# Fitting a nanobody to a Geminicoccus response regulator

A phenylalanine on a helix marks this site on the target, a response regulator from Geminicoccus. Around it lie small hydrophobic side chains, several acidic residues and a loop bearing two more aromatic rings.

Target sequence: MRTTGRSTWLEGARVFIADDEVLIAFDLEATFQSVGAQVVGPWFTLPEALASAQRDHIDVAVLDFRLGTETTEPVAHLLMKRQIPFLFYSGQRLPELLSCRGHVLVEKPAMNDCLVQAVARLMPSP

The binder is a nanobody with this starting sequence: QVQLQESGGGLEQPGGSLRLSCATSGVILGIRAMGWYRQAPGKQRELVATFLDDGRTNYADFVEGRFTISRDNAKNTVYLQMNGLRPEDTAVYYCHAAVRPAGATYYEHYWGQGTQVTVSS

Structure prediction before any mutation:
């Protein structure tokens, strides 16, 4: 099976994105749309991201560790409570507590195919 | 729907300047970002600069401080001031707007027709 078989698991998937760097956020949006996903966001502020993480249908999430001066830790905690898989896509190291929980980190910048595959590996098999 | 019209392109010498304008019309409510992309022959379209509704701006690395994005007081026209032009800046420049409809979790993306910028070698 080609590794693109994993990216077809994202067809129709709702991919949540929280990242306030507009260039990156819209590039991520386009990347996931190109493999058939529906993007939830991107969200540029913590209040927006929290509201969406609380209420919206989300299959998998991509979180920058920071949104402005805030962190996305509260978003990550909501996603964990909802049992929604996620990874961090960040140019910053995660705090030790989050790293010890086994969360996935993909460092910026990453090739788009690498990020798509990392997200697809979080999805359950159909 | 948002309609975008670029102007200000043309032929310039290396080191010269151009000012691109992008006027918006139609339904402008919900615009969260406006900006400029460019596409040279045989290359993919690439982001040049963006202006967010909260005032933040982003620039691609290749800009190297030479370009400035701005918005007028009416907030329905976005400009790209291009200084220190180089032959590699030759491309079609497209105005872009990202709109989030009320209550939506997604963006709609709108593009202008493009304006040619040519910098002689």
């Amino acid at each position: 099976m080609r590794t693109t078989g994993r990216s077809t698991w994202l067809e129709g998937a709702r991919v949540f994105i929280a990242d306030d760097e507009v260039l990156i956020a819209f590039d991520l949006e386009a990347t996931f749309q190109s493999v058939g996903a529906q993007v939830v966001g991107p969200w540029f502020t913590l209040p927006e991201a929290l509201a969406s993480a609380q209420r919206d249908h989300i299959d998998v999430a991509v979180l920058d560790f920071r949104l402005g001066t805030e962190t996305t830790e509260p978003v990550a905690h909501l996603l964990m409570k909802r049992q929604i898989p996620f990874l961090f896509y960040s140019g910053q190291r995660l705090p030790e507590l989050l790293s010890c929980r086994g969360h996935v980190l993909v460092e910026k910048p990453a090739m788009n195919d690498c990020l798509v595959q990392a997200v697809a590996r979080l999805m359950p098999s159909p | 729907q948002v309609q975008l019209q670029e102007s200000g392109g043309g032929l310039e010498q290396p080191g010269g300047s151009l000012r691109l304008s992008c006027a918006t019309s139609g339904v402008i409510l919900g615009i969260r970002a406006m900006g400029w992309y460019r596409q040279a022959p045989g290359k993919q379209r690439e982001l040049v600069a963006t202006f967010l509704d909260d005032g933040r701006t982003n620039y691609a690395d290749f800009v190297e401080g030479r370009f400035t994005i701005s918005r007028d007081n009416a907030k329905n026209t976005v400009y790209l001031q291009m200084n220190g032009l180089r032959p590699e800046d030759t491309a079609v420049y497209y105005c872009h707007a990202a709109v989030r409809p009320a209550g939506a979790t997604y963006y709609e993306h709108y593009w202008g027709q493009g304006t040619q910028v040519t910098v002689s070698s």

All structures and outcomes here come from computation, and none has been measured. Residues are numbered sequentially along each chain, not by an antibody scheme. Every edit is to the binder, and each mutant is compared with the baseline, the best design so far.

## 1. T50D

Binder Thr50, in CDR2, rests against target Val22. What does T50D do?

The edit is predicted to be harmful, so the baseline stays. Asp50 still meets that valine, but binder Asn58 loses its hydrogen bond to the valine's backbone. A carboxylate probably pays for shedding water beside a nonpolar side chain.

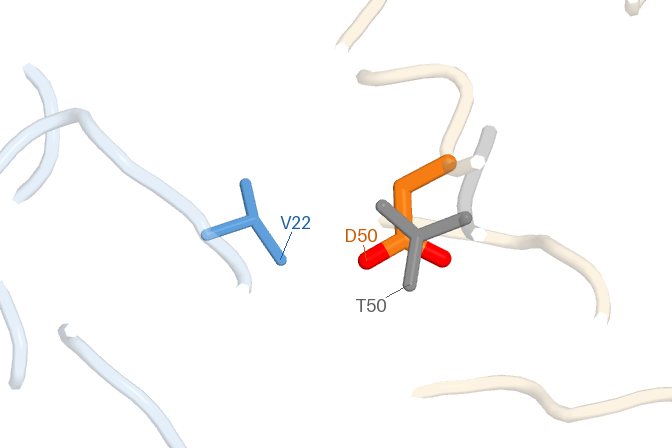
T50D beside target Val22, with the old side chain in gray, the new one in orange and the target in blue. These views use one predicted model apiece and draw its polar contacts as dashes; the text goes by what most predictions agree on, which may be fewer bonds.

## 2. Y107W

In CDR3, binder Tyr107 lies against target Phe26, Gly41, Pro42 and Phe44. How does the larger ring of Y107W fare?

It is predicted to be helpful, and this mutant becomes the baseline. Trp107 keeps contact with target Phe26, Pro42 and Phe44 and adds a hydrogen bond to the Pro42 backbone. The indole's broad face and NH donor plausibly outweigh the loss of binder Asn58's hydrogen bond elsewhere.

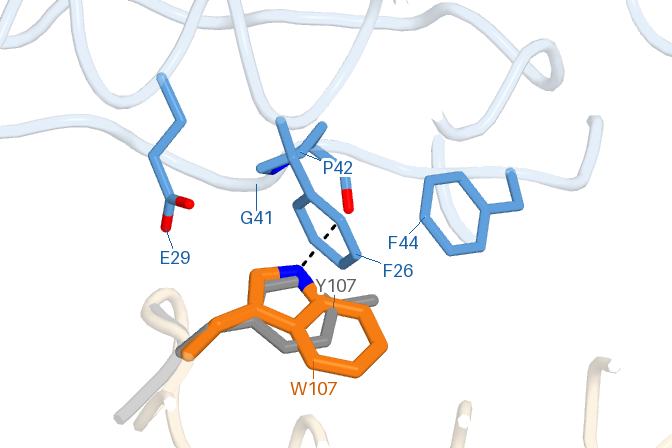
Y107W among target Phe26, Pro42 and Phe44.

## 3. N58Y and T105K

Binder Asn58, in CDR2, grazes target Val22. Binder Thr105, in CDR3, touches target Val40 and Trp43 and shares a backbone hydrogen bond with target Gly41. What follows from N58Y with T105K?

The pair is predicted to be very damaging. Tyr58 settles against target Val22. Lys105 keeps the backbone bond but trades its nonpolar contacts for target Asp56, coming close to target Arg14. Repulsion between the positive charges may contribute, though neither edit is tested alone.

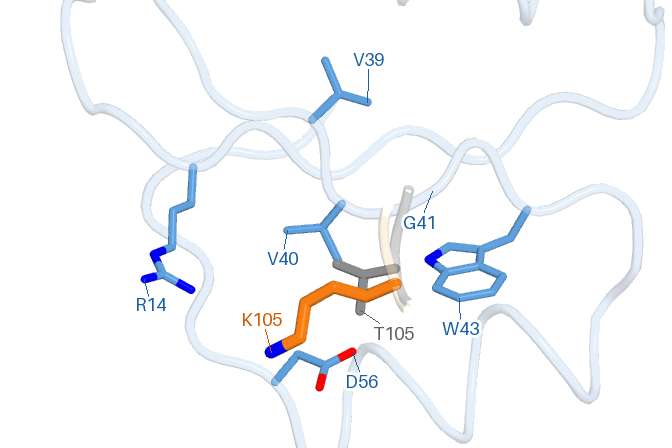
T105K with target Arg14, Val40, Trp43 and Asp56.

## 4. T50R and A98I

Binder Thr50 meets target Val22, and binder Ala98, in CDR3, meets target Phe26. What happens when T50R and A98I enlarge both?

This mutant is predicted to destabilize the complex greatly. No reliable binding arrangement emerges, so there are no new contacts to read. Crowding against the target helix at either position is a reasonable guess.

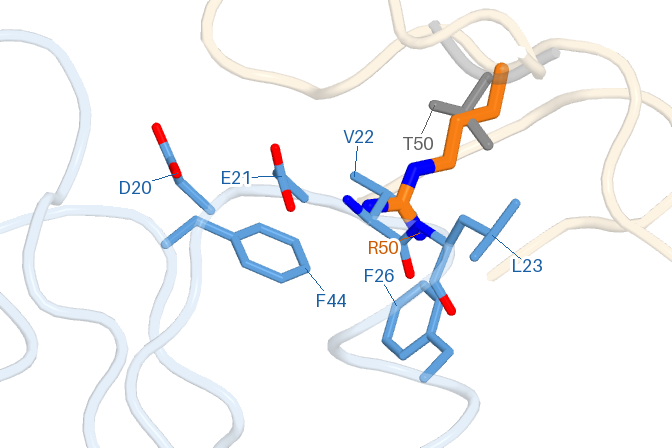
T50R laid onto the baseline's pose, near target Val22, Leu23 and Phe26.

## 5. L52I and R100D

Binder Leu52, in CDR2, touches target Val22 and Phe44. Binder Arg100, in CDR3, lies on target Trp43 and forms a salt bridge with target Glu48. How do L52I and R100D fare?

They are predicted to be very harmful, and the binder cannot be placed with confidence. Charge reversal is the likelier cause, since aspartate lacks arginine's reach and could repel the glutamate, but the edits are not separated.

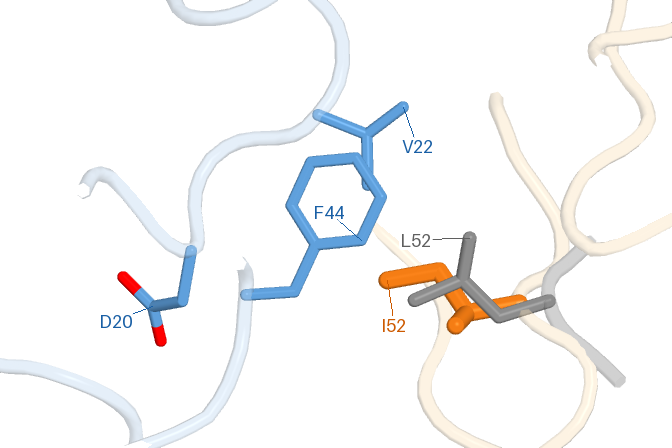
L52I near target Asp20, Val22 and Phe44.

## 6. L52Y and T105W

Suppose L52Y and T105W introduce rings where binder Leu52 meets target Val22 and Phe44, and binder Thr105 meets target Val40, Gly41 and Trp43. What results?

The combination is predicted to be damaging. Tyr52 retains only target Val22. Trp105 keeps the backbone bond and spreads over target Arg14, Gln38, Val39 and Val40, leaving Trp43. Binder Arg56 loses its salt bridge to target Asp20, and binder His96 loses target Phe26, suggesting that the bulk shifts the wider interface.

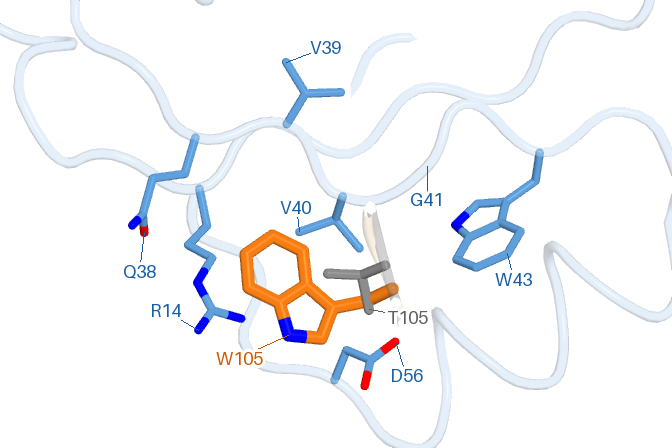
T105W with target Arg14, Gln38, Val39 and Val40.

## 7. L52I and R100V

Binder Leu52 contacts target Val22 and Phe44, while binder Arg100 engages target Trp43 and Glu48. What if L52I comes with the uncharged R100V?

The mutant is predicted to be strongly destabilizing. Ile52 preserves both contacts, whereas Val100 finds no lasting partner, and binder Thr105 slips off target Val40 and Trp43. Despite some new contacts elsewhere, losing the long arginine seems the main cost.

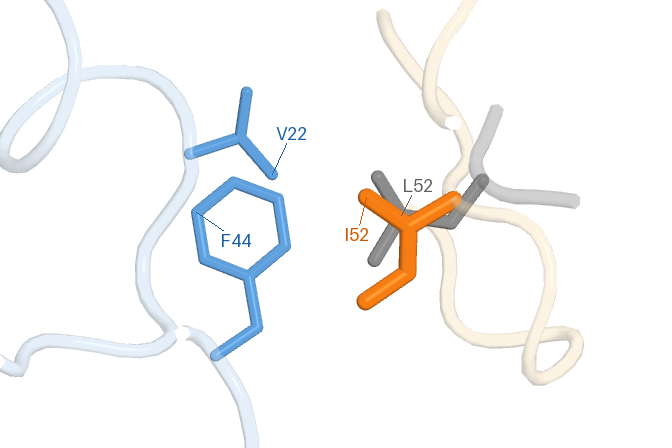
L52I beside target Val22 and Phe44.

## 8. T105H and W107S

Binder Thr105 sits along target Val40, Gly41 and Trp43, and binder Trp107 covers target Phe26, Pro42 and Phe44. What is the effect of T105H with W107S?

Together they are predicted to be highly damaging. His105 holds the backbone bond and target Val40 but loses Trp43, while Ser107 only brushes the target. Binder Arg100 exchanges its salt bridge for hydrogen bonds to the target backbone. Serine probably leaves the hydrophobic patch uncovered, although histidine may share the blame.

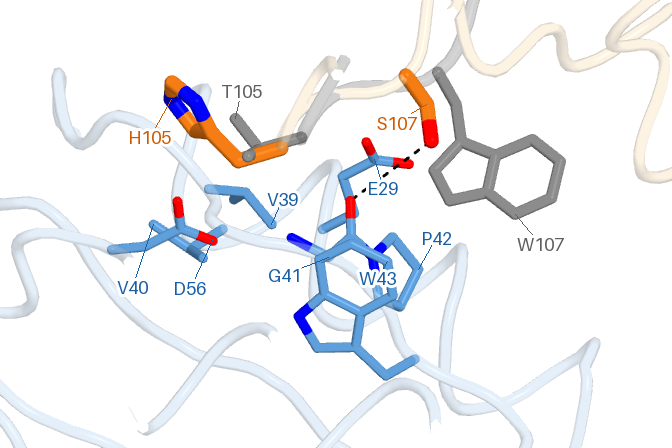
T105H and W107S along target Val40, Gly41, Pro42 and Trp43.

## 9. L52Y and H96I

Binder His96, in CDR3, leans on target Phe26, as binder Leu52 does on target Val22 and Phe44. Where do L52Y and H96I lead?

This pair is predicted to be severely harmful and yields no dependable pose. Both mutants carrying Tyr52 fall behind, hinting at a poor fit for the ring, but replacing the flat histidine could matter too.

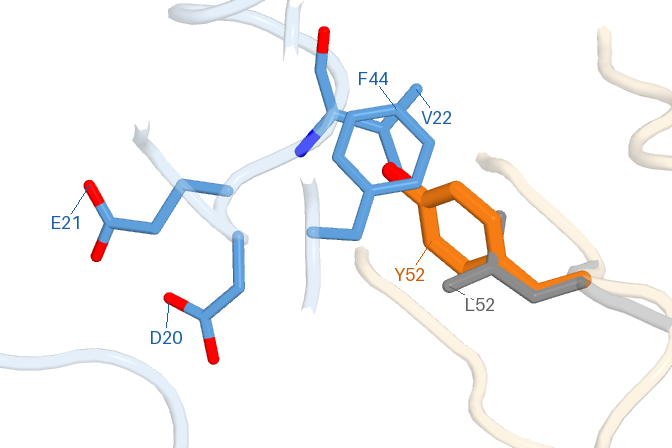
L52Y laid onto the baseline's pose, near target Asp20, Val22 and Phe44.

## 10. R100M and W107I

Binder Arg100 reaches target Trp43 and Glu48, and binder Trp107 spans target Phe26, Pro42 and Phe44. How do the nonpolar replacements R100M and W107I compare?

They are predicted to destabilize the complex. Met100 touches target Gly41 and Trp43 but forms no salt bridge, and Ile107 keeps only target Pro42. Lost coverage of both phenylalanines and the missing polar tip of arginine are each plausible causes.

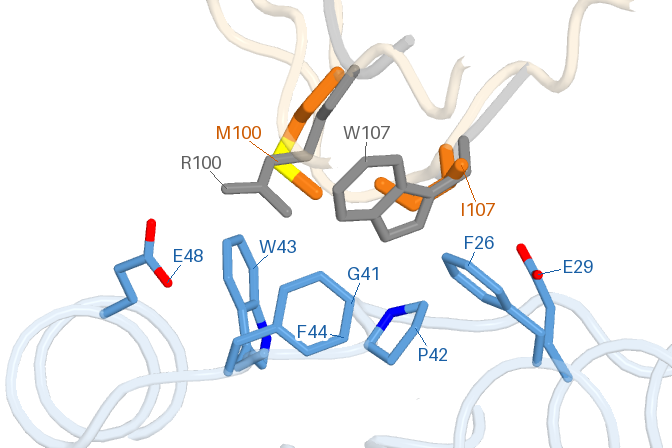
R100M and W107I with target Phe26, Pro42, Trp43 and Glu48.

## 11. A98Q and Y106F

Binder Ala98 abuts target Phe26, while binder Tyr106, also in CDR3, skims target Gly41. What comes of A98Q with Y106F?

The edits are predicted to be very damaging, leaving the binder's placement uncertain. Since Y106F only removes a hydroxyl from a peripheral residue, suspicion falls on the longer, polar glutamine beside the target ring.

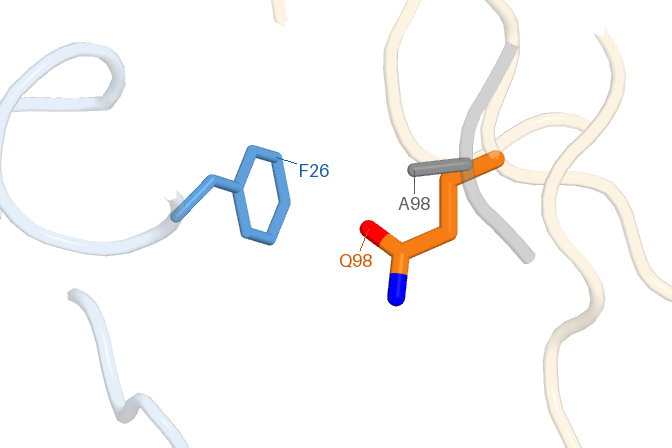
A98Q laid onto the baseline's pose, beside target Phe26.

## 12. N58Q and T105S

Binder Asn58 hardly reaches target Val22, and binder Thr105 contacts target Val40, Gly41 and Trp43. What do the conservative edits N58Q and T105S do?

They are predicted to be advantageous, and both join Y107W in the baseline. Gln58 hydrogen-bonds to the backbone of target Asp20 and Val22 and nestles against Glu21 and Val22. Ser105 gives up target Val40 but keeps the backbone bond and Trp43. Glutamine's extra reach is an appealing explanation, though its contribution is not isolated.

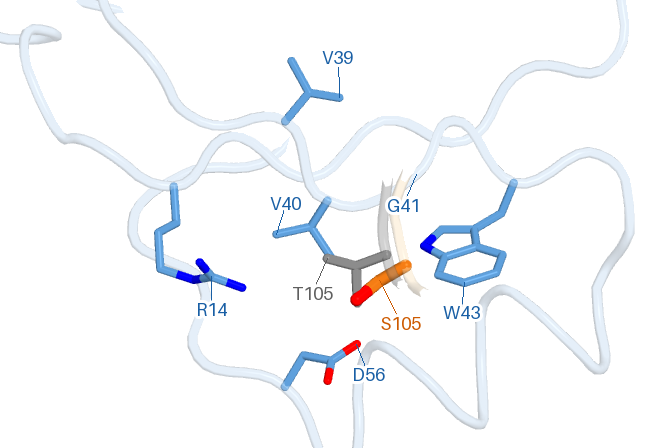
T105S near target Val40, Gly41 and Trp43.

## 13. L52V

In this baseline, binder Leu52 rests on target Val22 alone. Does shortening it with L52V matter?

The edit is predicted to be harmless but brings no clear gain, so leucine stays. Val52 makes only glancing contact with the target valine, which suggests that this contact contributes little.

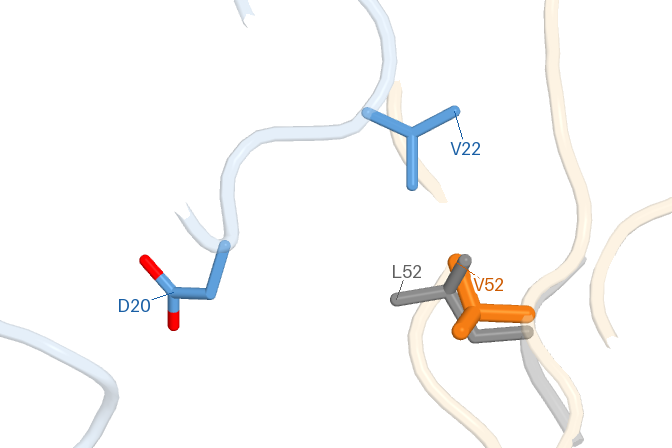
L52V beside target Asp20 and Val22.

## 14. Q58E and A98L

Binder Gln58 bonds to the backbone of target Asp20 and Val22, and binder Ala98 faces target Phe26. What happens with Q58E and A98L?

The mutant is predicted to destabilize the complex sharply, and no trustworthy pose remains. Glutamate loses the amide donor and may be repelled by target Asp20 and Glu21. Leucine may also be too large: every mutant enlarging binder Ala98 fares badly, though always with a second edit.

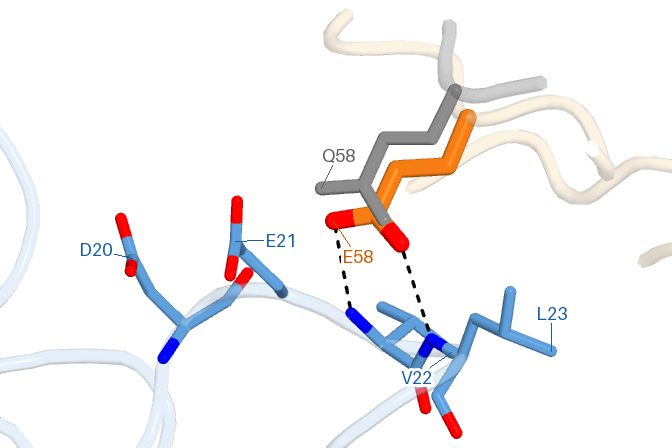
Q58E near target Asp20, Glu21 and Val22.

## 15. S105R and W107M

Binder Ser105 meets target Gly41 and Trp43, and binder Trp107 lies across target Phe26, Pro42 and Phe44. How does S105R with W107M turn out?

The pair is predicted to be tolerated, about level with the baseline, and is not carried forward. Arg105 keeps the backbone bond and forms a salt bridge with target Asp56. Met107 retains tryptophan's nonpolar partners without its hydrogen bond. Binder Arg100 trades target Glu48 for the Pro42 backbone. Gains and losses may simply cancel.

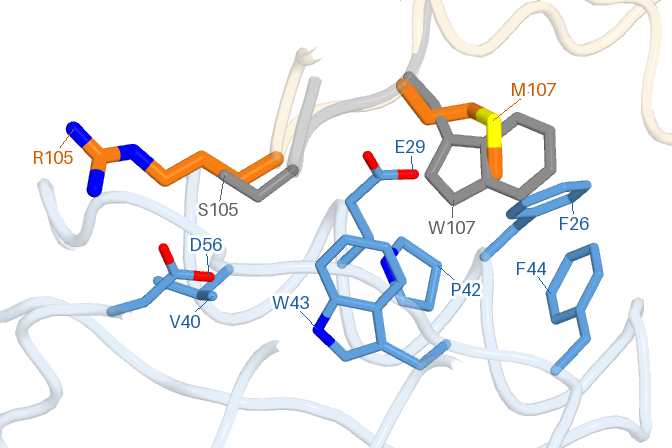
S105R and W107M with target Phe26, Pro42, Phe44 and Asp56.

## 16. H109S

Binder His109, in CDR3, touches target Phe26 and Glu29 and hydrogen-bonds to the latter. What does H109S change?

This single edit is predicted to be very harmful. The binder no longer has a well-defined position. Serine is probably too short to cover the ring and reach the carboxylate as histidine does.

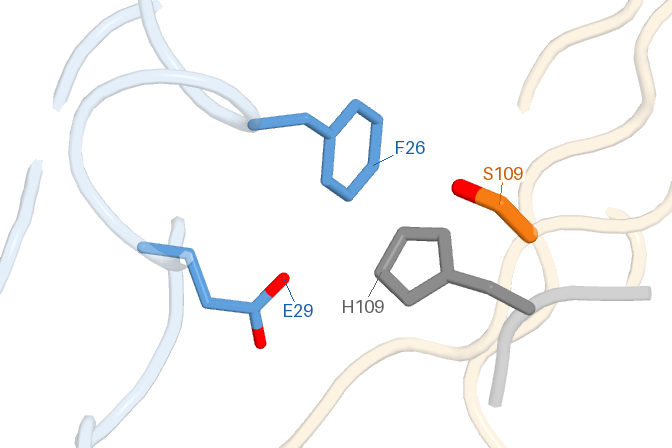
H109S beside target Phe26 and Glu29.

## 17. R32Q and W107L

Binder Arg32, in CDR1, forms a salt bridge with target Glu48. Binder Trp107 covers target Phe26, Pro42 and Phe44. What follows from R32Q with W107L?

The edits are predicted to stabilize the complex, and both are kept. Leu107 holds target Phe26 and Pro42, while Gln32 takes up target Phe44. Binder Arg56 gains a hydrogen bond to that phenylalanine's backbone, and binder Arg100 leaves target Glu48 for the Pro42 backbone. A closer fit along the target loop may outweigh the lost salt bridges, but neither edit can be credited alone.

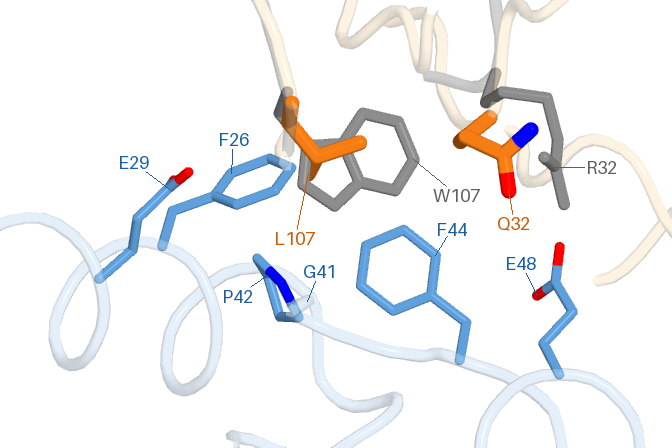
R32Q and W107L with target Phe26, Pro42, Phe44 and Glu48.

## What this target wants

Mutant 17 is the best design overall. It carries R32Q, N58Q, T105S and Y107L relative to the start and is predicted to bind far better, with a confidently modelled interface.

Final sequence: QVQLQESGGGLEQPGGSLRLSCATSGVILGIQAMGWYRQAPGKQRELVATFLDDGRTQYADFVEGRFTISRDNAKNTVYLQMNGLRPEDTAVYYCHAAVRPAGASYLEHYWGQGTQVTVSS

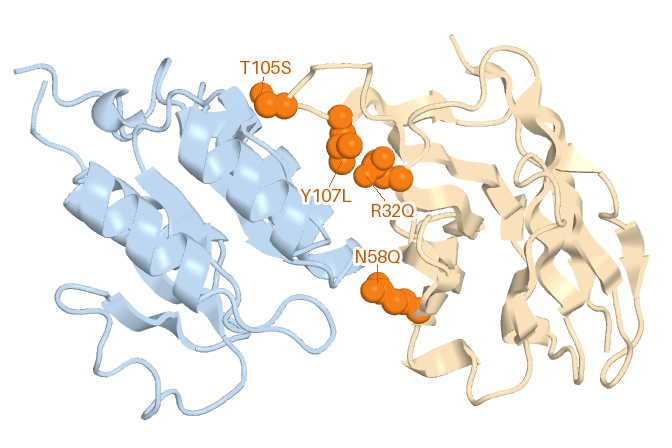
The whole final complex, with the target in pale blue, the binder in pale orange and the side chains that differ from the start as orange spheres.

The predictions favor a close fit around target Phe26, supplied by binder His96, a small Ala98, a hydrophobic residue at 107 and His109, whose value has direct single-edit support. At 107, tryptophan, methionine and leucine all reach the ring, while serine and isoleucine miss it in mutants that fall behind.

They also favor hydrogen bonds to the target backbone, from binder Gln58, Arg56, Arg100 and the main chain at 105, where a small serine suffices. Every mutant replacing Arg100 does worse, although its salt bridge to target Glu48 appears dispensable, and neutral glutamine serves at binder position 32. Against target Val22, the preference is for modest, uncharged side chains: threonine at 50, and leucine or valine at 52.

The predictions argue most directly against aspartate at binder position 50 and serine at 109. Paired edits add more tentative warnings against enlarging Ala98, putting arginine at 50 or tyrosine at 52 or 58, and pointing acidic side chains at this already acidic site.